The target was an acyl-CoA thioesterase from Acidobacteriota.

Target sequence: MGVVYHANYLVWFEIGRTEFCRARGFSYRDMEENENAFLVVAESYCRYKAPAYYDDVLVVRTHITELRRRSLRFGYEIVRESDGVVIAEGETGHVVTDSTGRVRTFPPGFAELLLSAPSESENVGEPVPEDEPPL

Starting minibinder: MSEEERRRFERMQERRARRNFENVLEDIKNYSKEEQEELKEILEELVKHSFNPFYLALFQAELLDGLSVESIREKVKRLIQ

A model of the two together, with the target as the first chain:
């Protein structure tokens, strides 16, 4: 498939949620190292809406669709910057665990950060890479 | 990952799945008797699909957060489709 980029958009979703959290002061490292709490991906969904081509610049947009004491869901849209076409949509479901995988609550203060306003831009735009072949 | 590392990881994942399964069975007891029967059926469908510590942790989180049987059924349906 020489003209159509078939990326694993789950990697793009990861980039998006990482920036979403960083922009709000949510530190995965602090939660893991200081609170022994881990935000684990339990499920992922991706829906392909349109093809992307070599040299397209894609922007991943990330939002929370569900936030509970022990779980979190993100929603994603991947759009082509040049024309605004939606390339892919998706969701990830997460559970909070300790280092042994036991379910626990978000530590105090962490879930609240996810609801706060971002301190800087959280949108991530990246060019479609030449050397990442379809999966 | 070496063959030895892969086997160790798989054994760890199996132990965690068994533990999470037992925790789910215990937490189901906090629902009414009718609801417990429905939840056990849903759990059976999930484990037939995959004996997966992450799915079982999600199931447990939903129980502990007090979600309805119908909500849990719909979420499991998404997991196993």
């Amino acid at each position: 498939m020489g003209v159509v980029y078939h990326a694993n958009y789950l990697v793009w979703f990861e980039i998006g949620r990482t920036e979403f959290c960083r922009a709000r002061g949510f530190s995965y490292r602090d939660m893991e190292e200081n609170e022994n709490a881990f935000l684990v991906v339990a499920e992922s969904y991706c829906r392909y809406k349109a093809p992307a081509y070599y040299d397209d610049v894609l922007v991943v947009r990330t939002h929370i669709t569900e936030l509970r004491r022990r779980s979190l869901r993100f929603g994603y849209e991947i759009v082509r910057e040049s024309d605004g076409v939606v390339i892919a949509e998706g969701e990830t479901g997460h559970v909070v665990t300790d280092s042994t995988g036991r379910v626990r609550t978000f530590p105090p203060g962490f879930a609240e950060l996810l609801l706060s306003a971002p301190s800087e831009s959280e949108n991530v735009g990246e060019p479609v890479p030449e050397d990442e072949p379809p999966l | 990952m070496s063959e030895e590392e892969r086997r160790r990881f798989e054994r760890m994942q199996e132990r965690r799945a068994r533990r999470n399964f037992e925790n789910v069975l215990e937490d189901i007891k906090n629902y009414s008797k009718e609801e417990q029967e429905e939840l056990k059926e849903i759990l059976e469908e999930l484990v037939k699909h995959s004996f997966n510590p992450f799915y079982l942790a999600l199931f447990q989180a939903e129980l502990l957060d007090g979600l309805s049987v119908e909500s849990i059924r719909e979420k499991v349906k998404r997991l196993i489709q």

All structures and binding outcomes here were computed, not measured.

## Step 1: Positions 61 and 81

Binder Ala61, which grazed target Arg70, Val95 and Val103, was mutated to Asp, and Gln81, which brushed target Tyr45, to Glu. Predicted affinity fell sharply, and no reliable pose emerged. A carboxylate beside two valines may have been costly to bury, though neither mutation was tested alone.

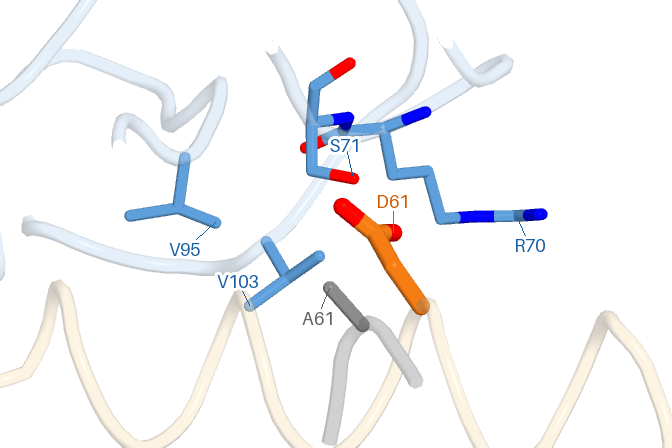
Ala61 to Asp, overlaid on the earlier pose near target Arg70, Val95 and Val103, with the old side chain gray, the new one orange and target residues blue. Throughout, dashed lines are the polar contacts of just the one model drawn; the text goes by what most predictions agree on, which may be fewer bonds.

## Step 2: Position 58

Binder Leu58, packed against target Ala42 and Glu43, became Ile. Binding was predicted to weaken. Ile58 lay against Ala42 and Val95 instead, and binder Arg78 stopped packing against target Tyr45. Branching close to the backbone may have suited this helical site less well.

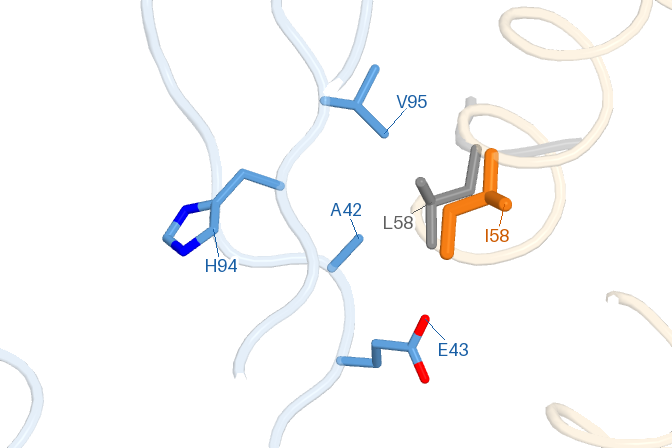
Leu58 to Ile, with target Ala42, Glu43 and Val95.

## Step 3: Positions 45 and 75

Binder Glu45, without steady target contact, became Phe, and Lys75, salt-bridged to target Glu66, became Leu. Binding was expected to strengthen, and this became the running best.

Phe45 made no lasting contact, and Leu75 only grazed target Glu43. However, binder Glu62 gained a salt bridge to target Arg68, while binder Arg78 switched from target Glu91 to Glu43 and packed against Arg73. The benefit may have been indirect and could not be assigned to either mutation.

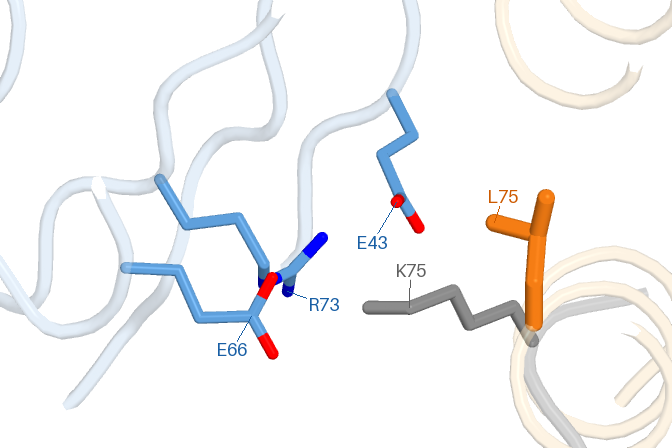
Lys75 to Leu, with target Glu43, Glu66 and Arg73.

## Step 4: Positions 54 and 62

Binder Phe54, resting on target Val40 and Ala42, became Asn, and Glu62, paired with target Arg68, became Ala. The variant ranked above the running best for predicted binding, and both mutations were kept.

Asn54 still touched Ala42, Ala62 lost steady contact, and binder Asp65 gained a hydrogen bond to the target's Arg70 backbone. Smaller side chains may have let the third helix settle more comfortably.

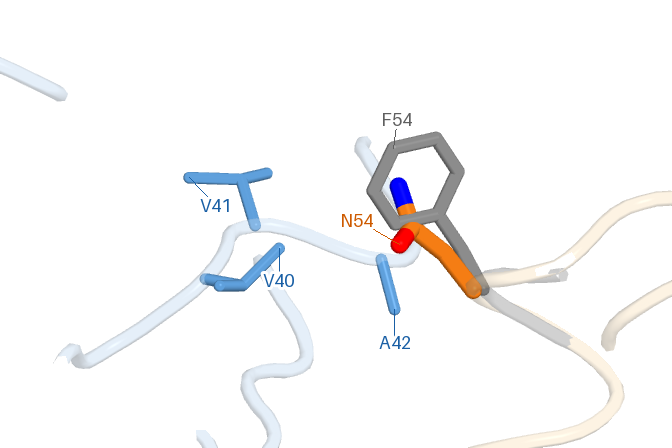
Phe54 to Asn, with target Val40, Val41 and Ala42.

## Step 5: Positions 54 and 58

Binder Asn54, against target Ala42, became Ala, and Leu58, against target Ala42, Glu43 and Val95, became Lys. The pair produced much looser predicted binding, with no dependable pose. Placing a charge on this largely nonpolar patch was a plausible cause, but trimming Asn54 could also have mattered.

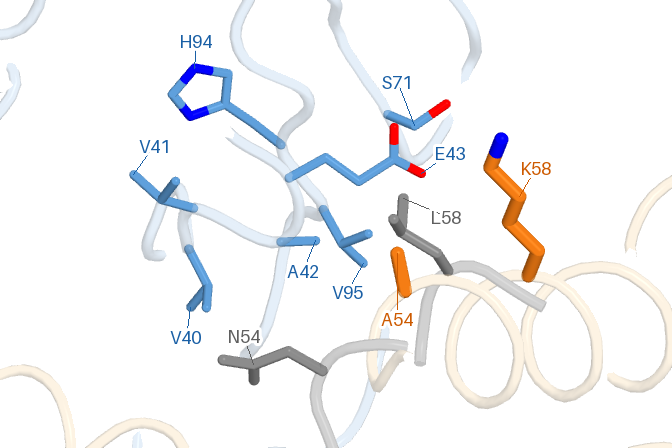
Asn54 to Ala and Leu58 to Lys, with target Val40, Ala42, Glu43 and Val95.

## Step 6: Positions 55 and 57

Binder Tyr55, skimming target Ala42, became Lys, and Ala57, against target Val95, became Leu. Computed affinity was reduced.

Lys55 remained marginal, while Leu57 reached both Val95 and Val103. Binder Asn54 gained a hydrogen bond to the target's Val41 backbone, but binder Arg19 lost target Gly101 and Arg102. Extra bulk at 57 may have pushed the first helix off that loop.

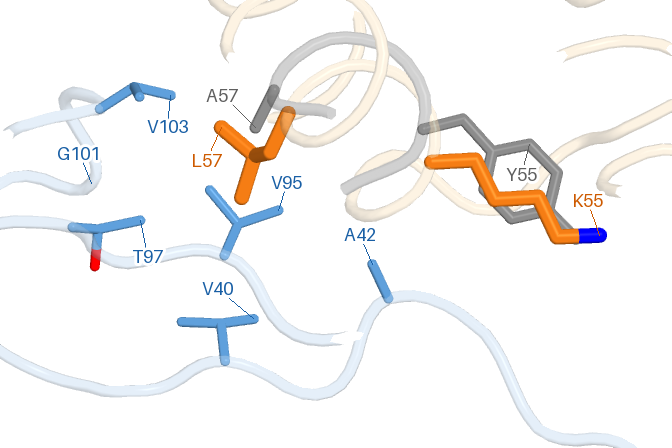
Tyr55 to Lys and Ala57 to Leu, with target Ala42, Val95 and Val103.

## Step 7: Positions 20 and 55

Binder Asn20, lightly touching target Gly101, became Tyr, and Tyr55, lightly touching target Ala42, became Lys. The prediction was for weaker binding.

Tyr20 hydrogen-bonded to the Gly101 backbone, and Lys55 had no steady contact. Binder Arg19 lost its own bond to Gly101 and its packing on target Arg102, so the new bond may have come at the old one's expense.

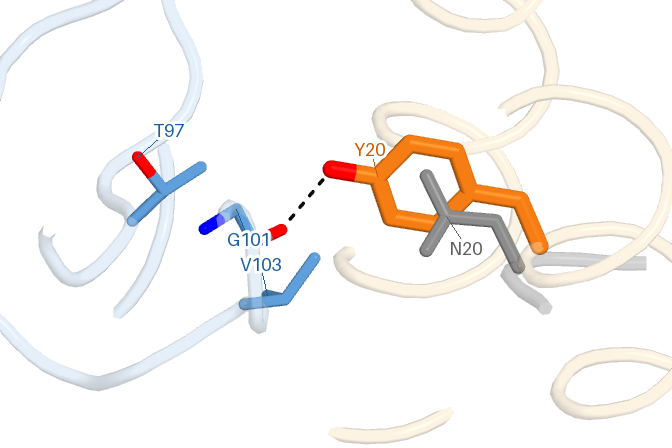
Asn20 to Tyr, with target Thr97, Gly101 and Val103.

## Step 8: Position 20

Binder Asn20, at the edge of target Gly101, was mutated to Tyr alone. Binding was again expected to weaken. Tyr20 took the same backbone bond, and binder Arg19 again released Gly101 and Arg102. Tyrosine was thus sufficient for a loss, probably by displacing a more useful neighbor.

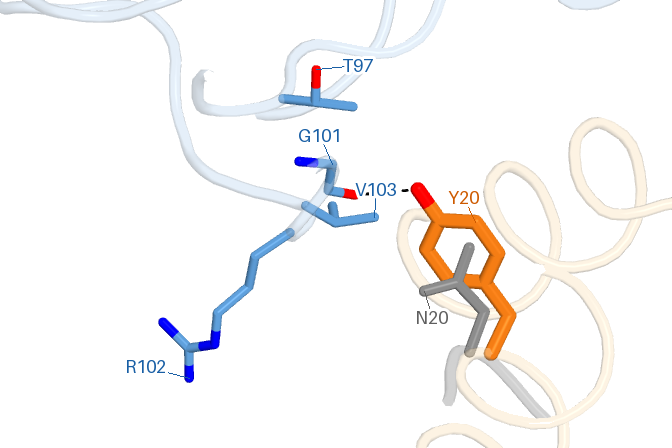
Asn20 to Tyr, with target Gly101, Arg102 and Val103.

## Step 9: Positions 49 and 71

Binder His49 became Asn and Ser71 became Glu; neither had been in steady contact with the target. The variant ranked below the running best for predicted binding.

Asn49 stayed out of contact, and Glu71 only brushed target Arg68. Binder Arg19 lost its backbone bonds to target Thr100 and Gly101, though the local contacts did not explain why.

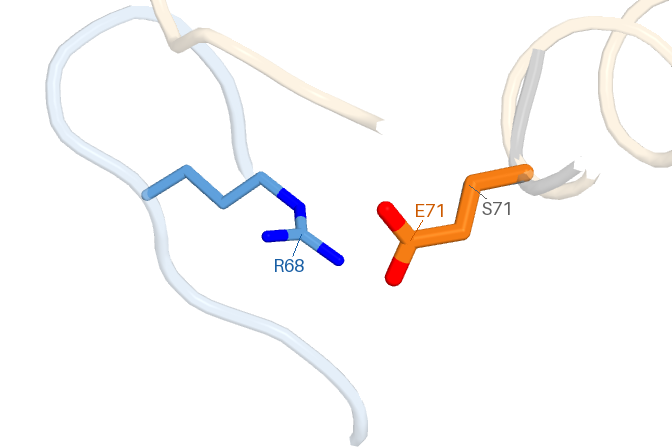
Ser71 to Glu, with target Arg68.

## Step 10: Position 55

Binder Tyr55, grazing target Ala42, was mutated to Lys alone. This produced tighter predicted binding and became the running best.

Lys55 remained peripheral, but neighboring Asn54 gained a hydrogen bond to the target's Val41 backbone, and binder Arg19 kept its hold. Removing the ring may have helped Asn54 approach the strand. The losses in steps 6 and 7 therefore probably came from Leu57 and Tyr20.

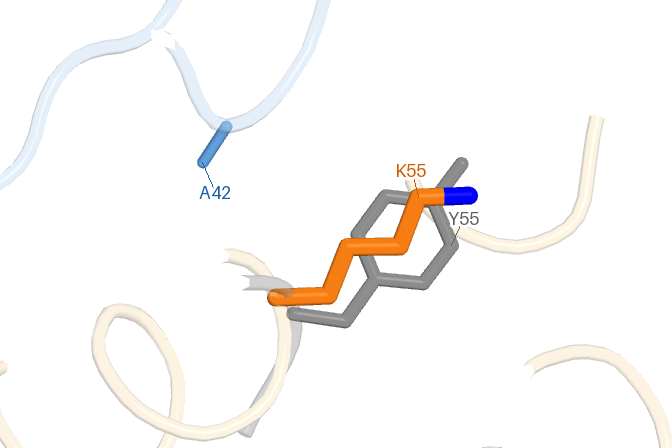
Tyr55 to Lys, with target Ala42.

## Step 11: Position 62

Binder Ala62, which had no steady target contact, was returned to Glu. Predicted affinity was essentially unchanged, so Ala stayed.

Glu62 regained its salt bridge to target Arg68 but sat near the like-charged target Glu66, and binder Asp65 lost its bond to the target's Arg70 backbone. These effects may have canceled, which hinted that Asn54 had driven the gain in step 4.

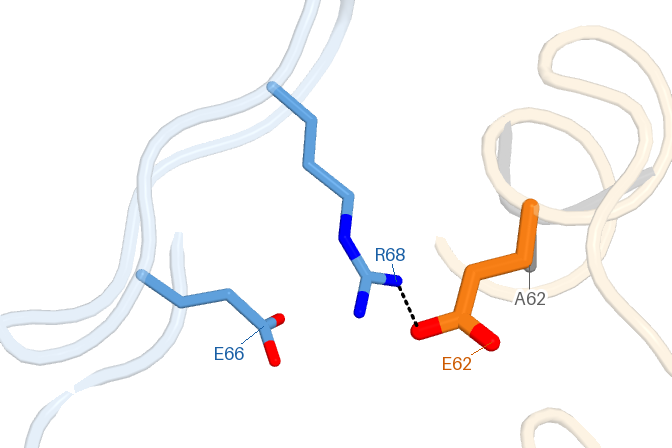
Ala62 to Glu, with target Glu66 and Arg68.

## Step 12: Positions 61 and 78

Binder Ala61, now packed against target Arg70, became Tyr, and Arg78 became His. That arginine had salt-bridged target Glu43, made a backbone hydrogen bond with Tyr45 and leaned on Arg73. Binding was predicted to weaken greatly, and no credible pose was found. Crowding at 61, loss of reach and charge at 78, or both could have been responsible.

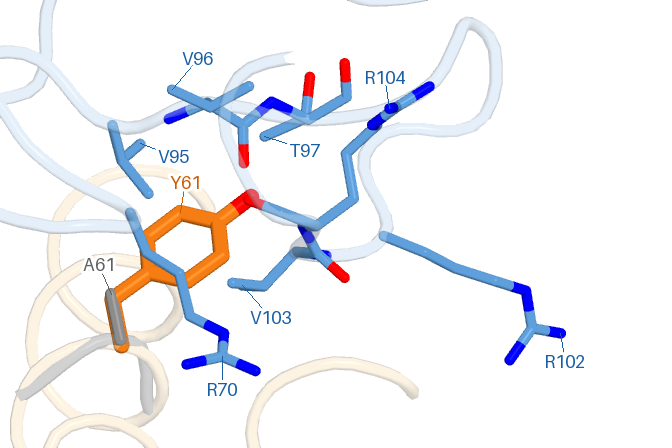
Ala61 to Tyr, overlaid on the earlier pose near target Arg70, Val95 and Val103.

## Step 13: Positions 16 and 64

Binder Arg16, hydrogen-bonded to the backbone of target Ser99 and Thr100, became Tyr, and Leu64, against target Arg70, became Asn. Binding was expected to be far weaker, and the pose became uncertain. Tyr probably could not replace arginine's backbone bonds, and Asn offered less nonpolar surface; their separate effects were unresolved.

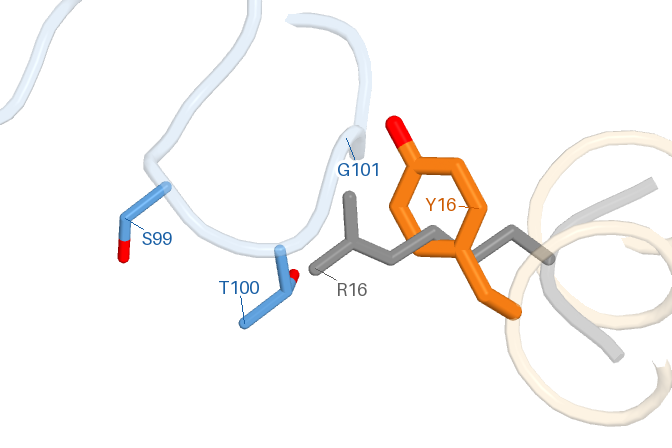
Arg16 to Tyr, overlaid on the earlier pose near target Ser99, Thr100 and Gly101.

## Step 14: Position 60

Binder Gln60, lying against target Val103, became Ile. The variant ranked far below the running best for predicted binding. Ile60 still packed there, but binder Arg16 and Arg19 both lost their bonds to target Thr100. Although Ile matched valine chemically, its branched shape may have shifted the binder against the adjoining loop.

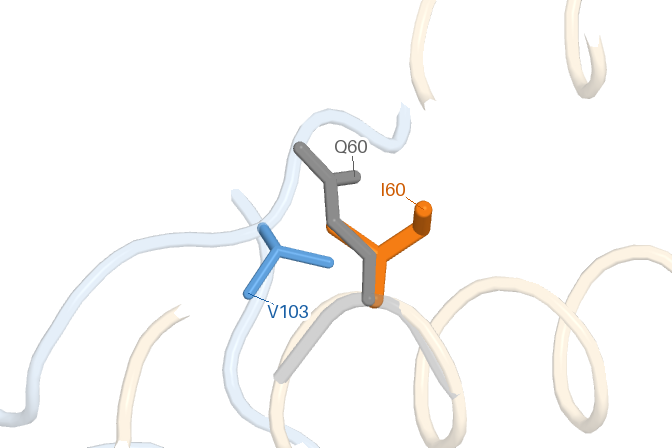
Gln60 to Ile, with target Val103.

## Step 15: Position 67

Binder Leu67, a loop residue resting on target Arg68, became Ser. This produced much looser predicted binding. Ser67 hardly reached Arg68, and binder Arg19 lost target Thr100, Gly101 and Arg102. Leucine against the arginine's aliphatic stem may have steadied the whole pose.

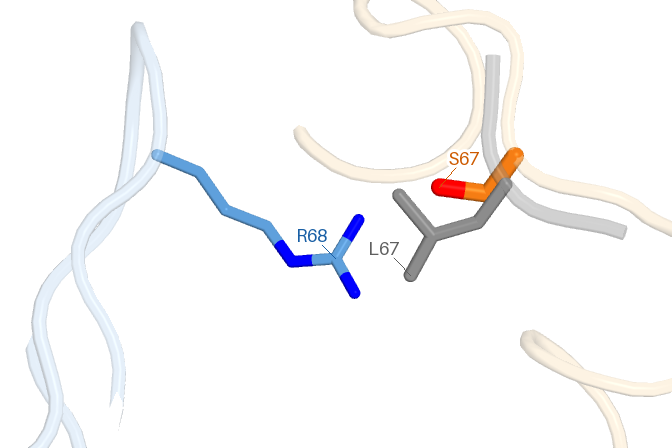
Leu67 to Ser, with target Arg68.

## Step 16: Positions 20 and 57

Binder Asn20, skimming target Gly101, became Leu, and Ala57, against target Val95, became Tyr. Computed affinity dropped steeply.

Leu20 had no steady contact, while Tyr57 spread across target Val40, Val95 and Thr97. Binder Arg16 and Arg19 lost their bonds to target Thr100. As in step 6, bulk at 57 may have acted as a wedge, though Leu20 could have contributed.

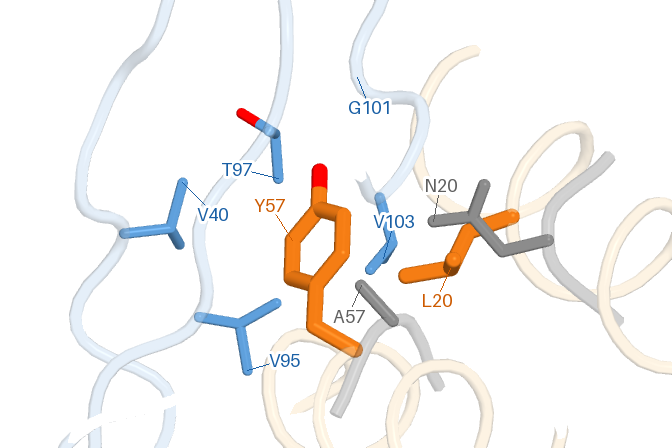
Asn20 to Leu and Ala57 to Tyr, with target Val40, Val95, Thr97 and Gly101.

## Step 17: Positions 54 and 61

Binder Asn54, against target Val40 and Ala42 and bonded to the Val41 backbone, became Asp, and Ala61, against target Arg70, became Ile. Binding was predicted to weaken severely, with no trustworthy pose. Asp lacks the amide's hydrogen-bond donor, and Ile may have been too large; either could explain the loss.

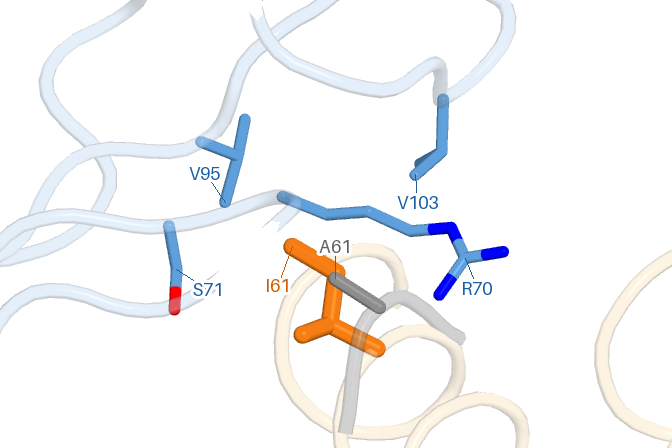
Ala61 to Ile, with target Arg70, Val95 and Val103.

## Overall best design

The design from step 10 was the best, with a confidently modelled interface and far better predicted binding than the start. It carried Glu45 to Phe, Phe54 to Asn, Tyr55 to Lys, Glu62 to Ala and Lys75 to Leu.

Final sequence: MSEEERRRFERMQERRARRNFENVLEDIKNYSKEEQEELKEILEFLVKHSFNPNKLALFQAALLDGLSVESIRELVKRLIQ

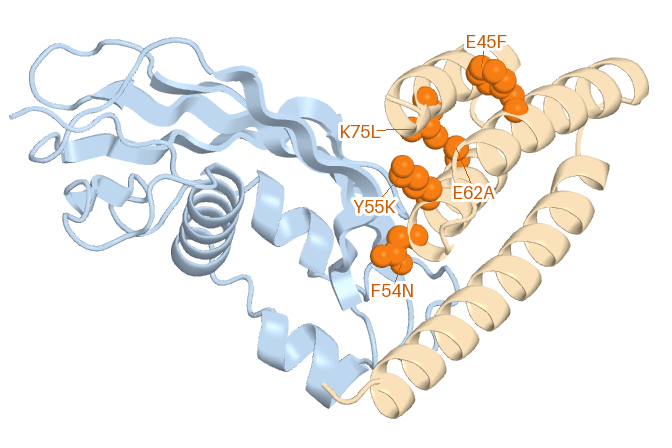
The final complex, with the target pale blue, the binder pale orange and side chains that differ from the start as orange spheres.

## What the target wants

The predictions favored a close-fitting third helix on the target's strands: Asn54 at target Val40 to Ala42, Ala57 at Val95, Leu58 at Ala42 and Val95, and Gln60 at Val103. Beside these, Lys was preferred to Tyr at binder position 55.

Around target Arg68 and Arg70, they favored nonpolar packing from binder Ala61, Leu64 and Leu67, with Asp65 supplying a salt bridge to Arg70. On the fourth helix, binder Arg78 paired with target Glu43 while Leu79 packed against it. Binder Arg16 and Arg19 held the backbone of the target's Ser99 to Gly101 loop, and many weaker variants loosened that hold.

They disfavored Tyr at binder position 20, Ile at 58 or 60, and Ser at 67. Enlarging Ala57 or Ala61, or adding charge at 54, 58 or 61, also looked unfavorable, though these were only tested in pairs. New contacts generally did not pay when the arginines lost their grip on the loop.